# Variants of a nanobody against a C-type lysozyme inhibitor domain

The target was a C-type lysozyme inhibitor domain-containing protein from Weeksellaceae.

Target sequence: MKNCFLVLTLAATLFTACSKPENNNTENAESSLEQEAQILKCENGSTLTAIYFADGDMVAVKIKKDQEKEEKLSARGTNQNGDPFFGNSTYTWELLEDGKAGRLTHKDGSDCIYR

Starting nanobody, numbered sequentially along the chain: QVQLVESGGGLVQAGGSLRLSCAASGRTFGIFLMGWYRQAPGKQRELVAAIIPGSIIVYGDFVKGRFTISRGNAKNTVYLQMNSLSVEDTAVYYCAARDYNPRLFFNISARTIDYWGQGTQVTVSS

Here is the predicted structure of the unmutated complex.
């Protein structure tokens, strides 16, 4: 991924040369963050954002489903299939496809695979 | 038998950038975690950034979007791009690697690391 990224428009876009070549825009203050909140999608149209972080000595994940409240899920280990998973009282997040997808399961039993 | 060699540290003014590199050699298959830890004087080593299987990237809380870890394609090399540096970032930065161990799983404590580089000093002047 290339992070000397950019972008707002002005009539004449001047170019900033950062450590990587990038466009000539005068940019908003929010540009250049590279922490990759991926937006994953379920077949039913729902979306999920997952961001992994260090919670003390363990990896944890913050998830945001659609417009719901952000939830923190703690690492719980592996399920019976050996898939790594995270959870809290509401959700379980099981990693699939080497982390390129995951199954989010609500405590009511409903689930979807997000890609 | 895994050796880690860092480069890219140095002195930089606050607000500036540095790019650290770490090359792994020896037996490099079976490595589960590669990443960066740092140690400021009088402090314990703390995670800066790590790559673990599943393309999971983990950053320490203090990073706040300023640093980016990446991996080279055909080489066992990891990079740490450090932007918007402040004096609080002054520390020795260590490349780290850990072999797969199912008992450790997502534990990222410095105590779980199998292989350390020699460290590279990063000094941020105000």

All structures and binding effects described here, however plausible, were computed and not measured.

(1) The first trial changed the nanobody from Y to D at position 59, in CDR2, and from I to P at position 108, in CDR3. Y59 had grazed target Q35, Y52, F53 and A54, while I108 had rested against target A54, D57 and M58, with a backbone hydrogen bond to D57. The variant scored far below the starting design, which remained the baseline. It could not be placed reliably on the target. Proline lacks an amide hydrogen and may have disrupted the backbone pairing, although the aspartate could also have contributed.

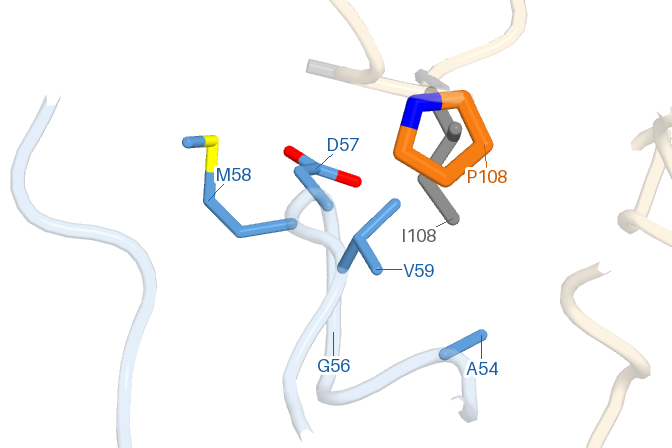
I to P at position 108, laid onto the earlier pose, with the old side chain gray, the new one orange and target residues, including A54, D57 and M58, blue. Here and below, any dashes link polar atoms that lie close in one sampled model; some don't hold up in repeat predictions, and the text doesn't count them.

(2) The next mutations were G to N at position 54 and N to R at position 107. G54 had lightly touched target D98 and G99, and N107 had lain against target M58. The variant scored about level with the baseline and was not kept. The binder shifted, but N54 still brushed target D98 and R107 still met target M58, suggesting room for larger side chains at both positions.

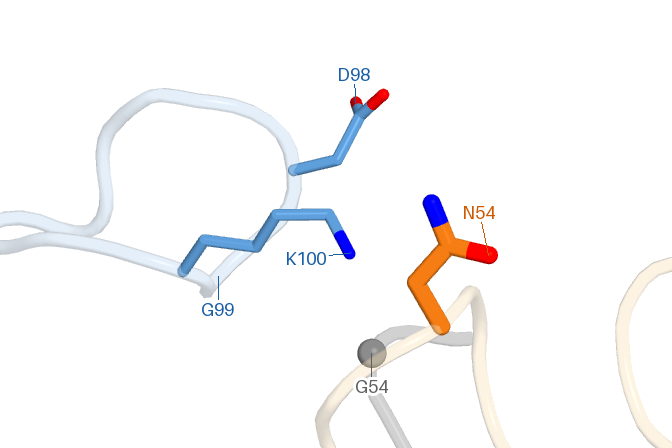
G to N at position 54, beside target D98, G99 and K100.

(3) G to A at position 54, near target D98 and G99, was paired with I to F at position 108, which contacted target A54, D57 and M58. By the model, this variant was less likely to bind, and it was dropped. No dependable arrangement of the complex emerged. Since position 54 had accepted asparagine, the bulky ring at 108 was the likelier cause.

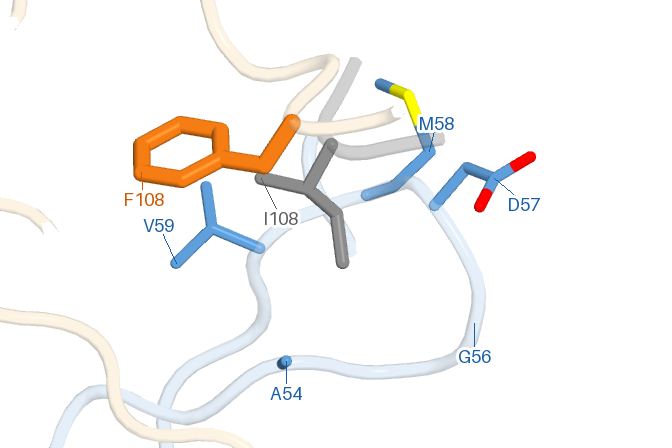
I to F at position 108, with target A54, D57 and M58.

(4) This trial combined P to N at position 53 with Y to W at position 59. P53 had made no consistent contact, and Y59 only marginal ones with target Q35, Y52, F53 and A54. The variant scored above the baseline and replaced it. In a shifted pose, W59 lay against target Q35, hydrogen-bonded to it, and paired its backbone with target Y52 and A54. Binder N53 grazed target D98, whose backbone gained a hydrogen bond from binder S55. Either the larger ring or a loop freed of proline could have improved the seating of CDR2.

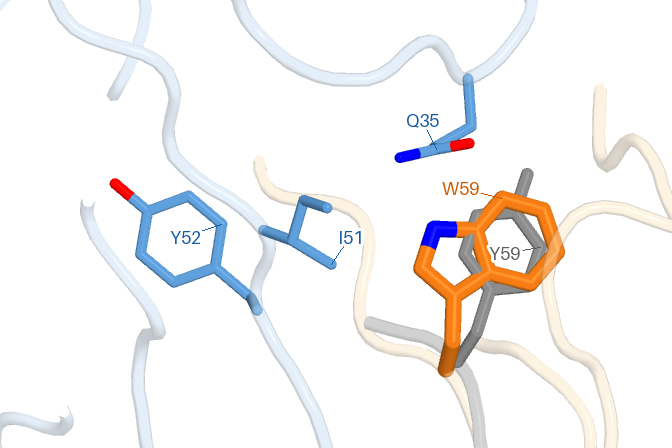
Y to W at position 59, near target Q35, I51 and Y52, with the old binder laid onto the new pose.

(5) V to I at position 58 was tried with S to K at position 109. V58 had sat against target Y52, F53 and V59, and S109 against target D57. The pair scored below the baseline and was discarded. I58 kept the same partners, and K109 formed a salt bridge with target D57. Elsewhere, binder F106 reached target L95 but left A75, while binder I56 and I108 lost target L95 and V59, respectively. This disturbed packing may have outweighed the charge pairing.

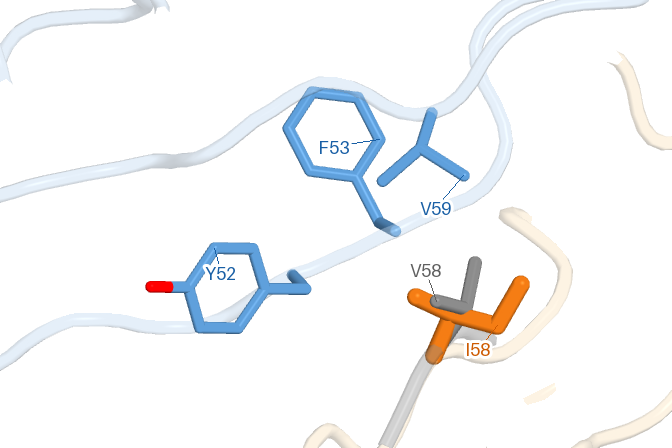
V to I at position 58, near target Y52, F53 and V59, with the old binder laid onto the new pose.

(6) The mutations here were F to N at position 106 and S to N at position 109. F106 had contacted target V59, A75, P84 and F86, and S109 had adjoined target D57. The model rated binding less likely, so the baseline stood. N106 preserved a backbone hydrogen bond to target V59 but packed only against A75, while binder N109 added a hydrogen bond to target D57. The probable cost was the removal of an aromatic ring from a hydrophobic patch that a small amide covers poorly.

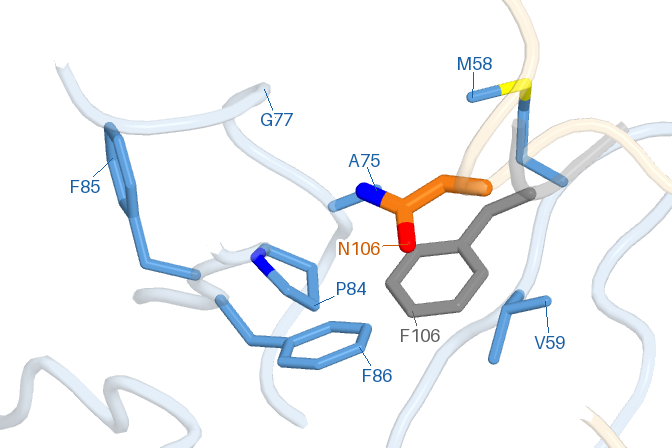
F to N at position 106, among target V59, A75, P84 and F86.

(7) I to M at position 56 accompanied W to Y at position 59. I56 had touched target Y52 and L95, and W59 had engaged target Q35, Y52 and A54. Predicted binding was essentially unchanged, and neither mutation was retained. M56 kept only target Y52, Y59 met target E36 and held the backbone bond to A54, and binder N73 reached target A29. Tryptophan therefore seemed dispensable, unless the new contacts compensated for it.

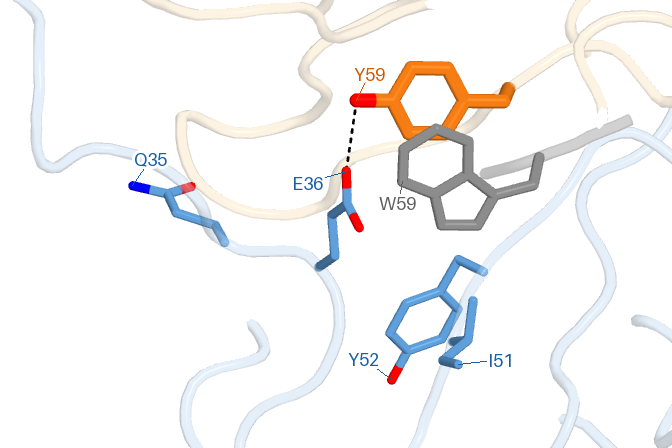
W to Y at position 59, with target Q35, E36 and Y52.

(8) W to Y at position 59 was next combined with I to V at position 108. W59 had bonded to target Q35, Y52 and A54, and I108 had spanned target A54, D57, M58 and V59. The variant scored on a par with the baseline, which stayed. Y59 only grazed target A54, V108 retained just the packing and backbone bond with target D57, and binder F105 gained target G77. A smaller β-branched residue apparently sufficed at 108.

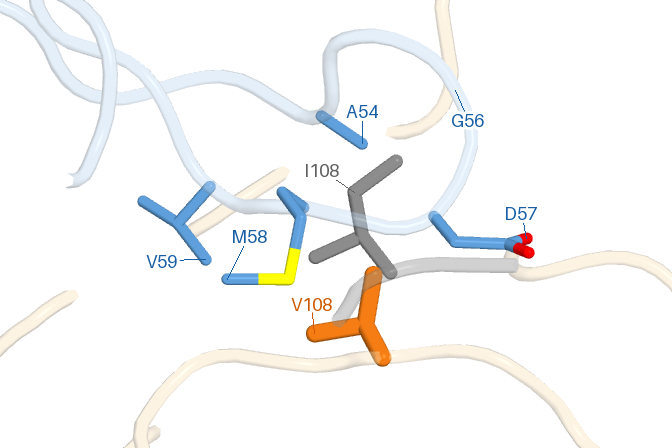
I to V at position 108, with target A54, D57, M58 and V59.

(9) This trial introduced F to Y at position 106 and I to K at position 108. F106 had covered target V59, A75, P84 and F86, and I108 target A54, D57, M58 and V59. By the model, the variant was far less likely to bind, and it was rejected. Its position on the target was too uncertain to interpret. Adding a hydroxyl and a charge to largely nonpolar contacts plausibly carried a desolvation cost, but the two effects could not be separated.

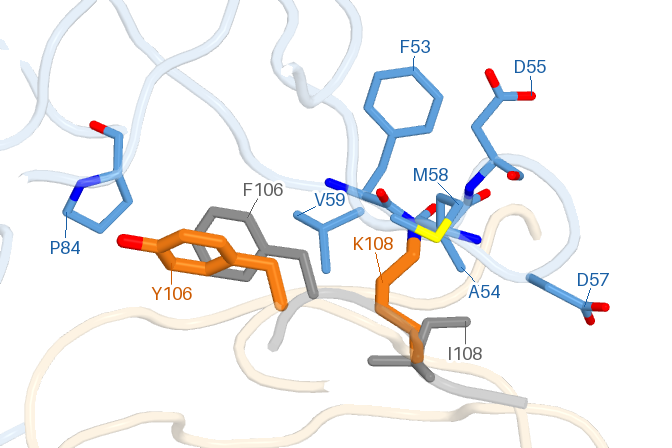
F to Y at position 106 and I to K at position 108, laid onto the earlier pose, near target A54, D57, V59 and P84.

(10) I to L at position 52 was made together with W to Y at position 59. I52 had scarcely reached target V59, and W59 had hydrogen-bonded to target Q35, Y52 and A54. The result scored above the baseline, and both mutations were carried forward. The binder moved, with L52 settling against target V59 as binder I108 left it, and Y59 merely brushing target A54. Because tyrosine had brought no gain in trials 7 and 8, leucine's different branching was the likelier source, though it was not tested alone.

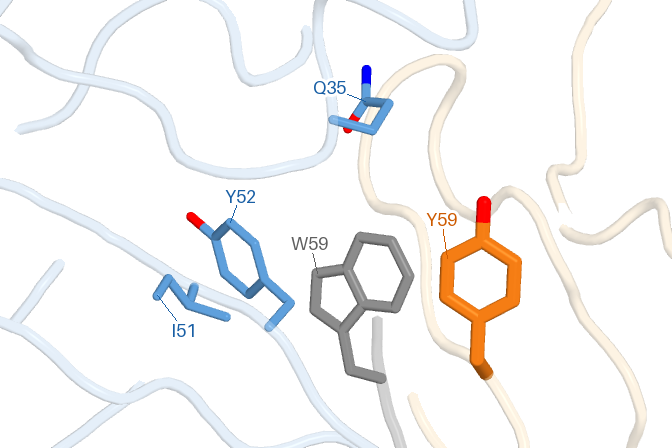
W to Y at position 59, with target Q35, I51 and Y52.

(11) L to I at position 52 was paired with S to R at position 55. L52 had rested on target V59, and S55 had hydrogen-bonded to the backbone of target D98. The variant scored much like the baseline and was set aside. In a shifted pose, I52 hardly met target V59, R55 lay against target G99 and the like-charged K100, and binder Y59 regained its backbone bond to target A54. Gains may have offset losses, but the result left leucine's importance uncertain.

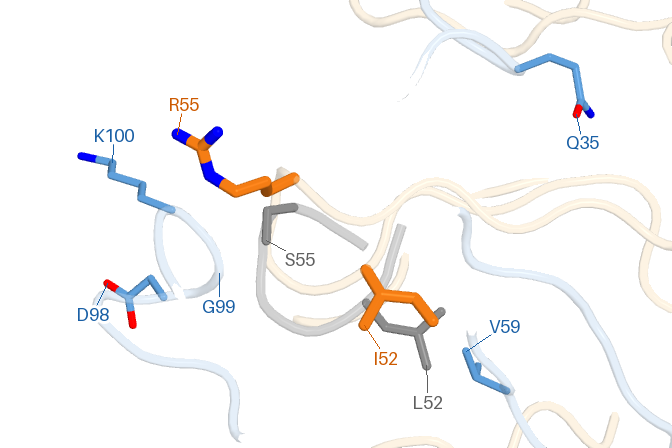
S to R at position 55 and L to I at position 52, with target V59, D98, G99 and K100.

(12) S to R at position 55 was then tried with T to A at position 112. S55 had bonded to target D98, whereas T112 had no lasting contact. Binding was about as likely as before, by the model, and the baseline was kept. The pose moved, A112 made no stable contact either, and R55 again met target G99 and K100. Its added packing may have been cancelled by charge repulsion and the lost hydrogen bond.

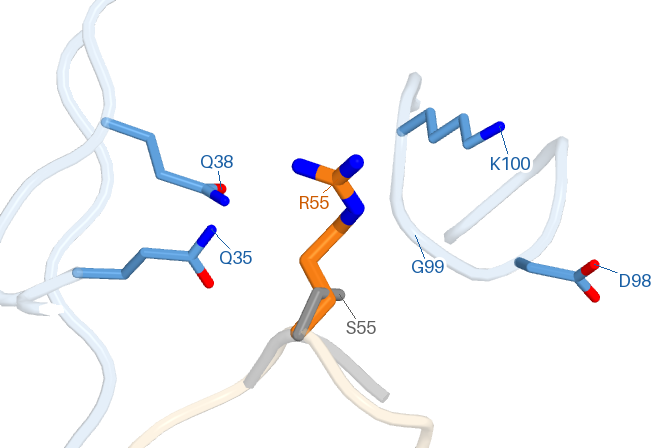
S to R at position 55, near target D98, G99 and K100, with the old binder laid onto the new pose.

(13) The next pair was S to N at position 55 and F to L at position 105. S55 had bonded to the target D98 backbone, and F105 had lain on target G77 and T78. This variant scored far above the baseline and took its place. N55 hydrogen-bonded to the target D98 backbone through both main chain and side chain, and packed against target K100. L105 kept the phenylalanine's partners, while binder I56 gained target G99 and binder F106 lost target A75. A neutral amide plausibly suited this loop, although leucine may have shared the credit.

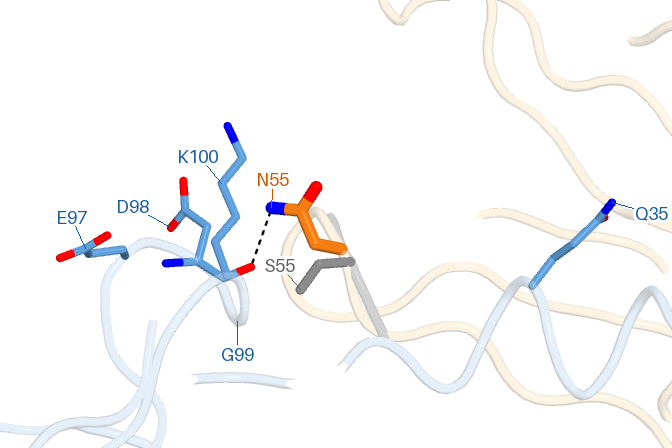
S to N at position 55, with target E97, D98, G99 and K100.

(14) G to L at position 54, which skimmed target D98, was combined with N to I at position 107, which contacted target M58. The variant scored close to the baseline and was not adopted. L54 reached target P84, L95 and D98, and I107 stayed on target M58. Binder N55 exchanged its bonds to target D98 for one to Q38 and contact with G99. Binder I57 gained target E36, and binder L52 lost target V59. CDR2 appeared to have traded one set of interactions for a comparable one.

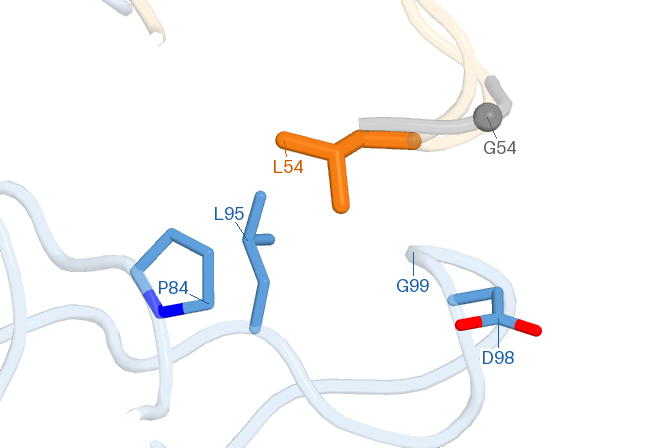
G to L at position 54, with target P84, L95, D98 and G99.

(15) Y to E at position 100 came with I to L at position 108. Y100 had grazed target T78 and G82, and I108 had contacted target A54, D57 and M58. The model judged the variant less likely to bind, leaving the baseline in place. E100 made no persistent contact, while L108 kept the isoleucine's interactions and added target V59. Binder N55 lost its main-chain bond to target D98, binder I56 lost target G99, binder V58 exchanged target A54 for Y52, and binder F106 regained target A75. Either the new charge or leucine's shape may have unsettled CDR2; the contacts did not reveal which.

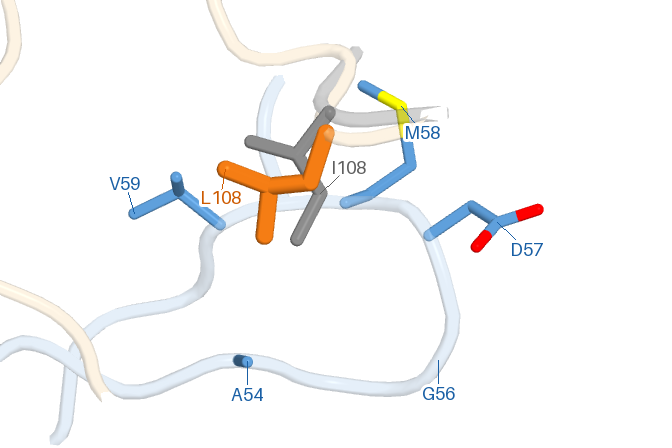
I to L at position 108, with target A54, D57, M58 and V59.

The best design was that of trial 13, which the model found far more likely to bind than the start. It differed from the start in carrying L52, N53, N55 and L105.

Final sequence: QVQLVESGGGLVQAGGSLRLSCAASGRTFGIFLMGWYRQAPGKQRELVAAILNGNIIVYGDFVKGRFTISRGNAKNTVYLQMNSLSVEDTAVYYCAARDYNPRLLFNISARTIDYWGQGTQVTVSS

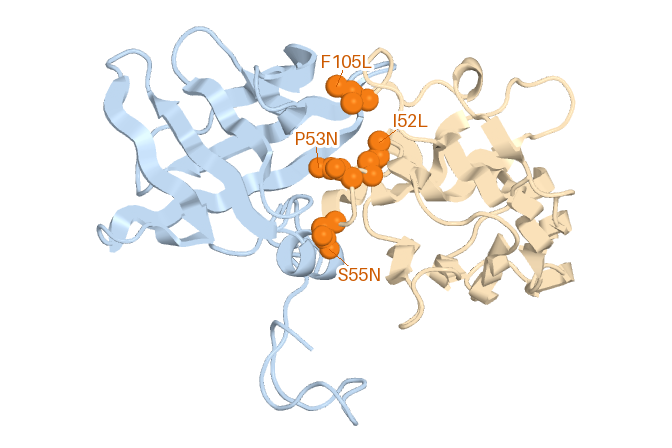
The final complex, with the target pale blue, the binder pale orange and side chains that differ from the start as orange spheres.

The predictions favored an interface shared between CDR3 and CDR2. In CDR3, this meant phenylalanine at 106 over target V59, P84, F86 and L95, and a β-branched hydrophobic residue at 108, with the two positions bonding through their backbones to target V59 and D57, respectively. Leucine at 105 was enough to cover target G77 and T78. In CDR2, the preferred combination placed asparagine at 55 beside target D98 and K100, and aliphatic residues at 52, 56 and 58 against target Y52, F53, V59 and L95. Binder positions 54 and 107 tolerated varied side chains, and 59 accepted tyrosine or tryptophan.

The predictions disfavored variants with more polar residues at 106, or with proline, lysine, phenylalanine or leucine at 108. New polar bonds from position 109 to target D57 did not rescue disturbed packing. Because every trial paired mutations, these preferences for individual positions remained inferences.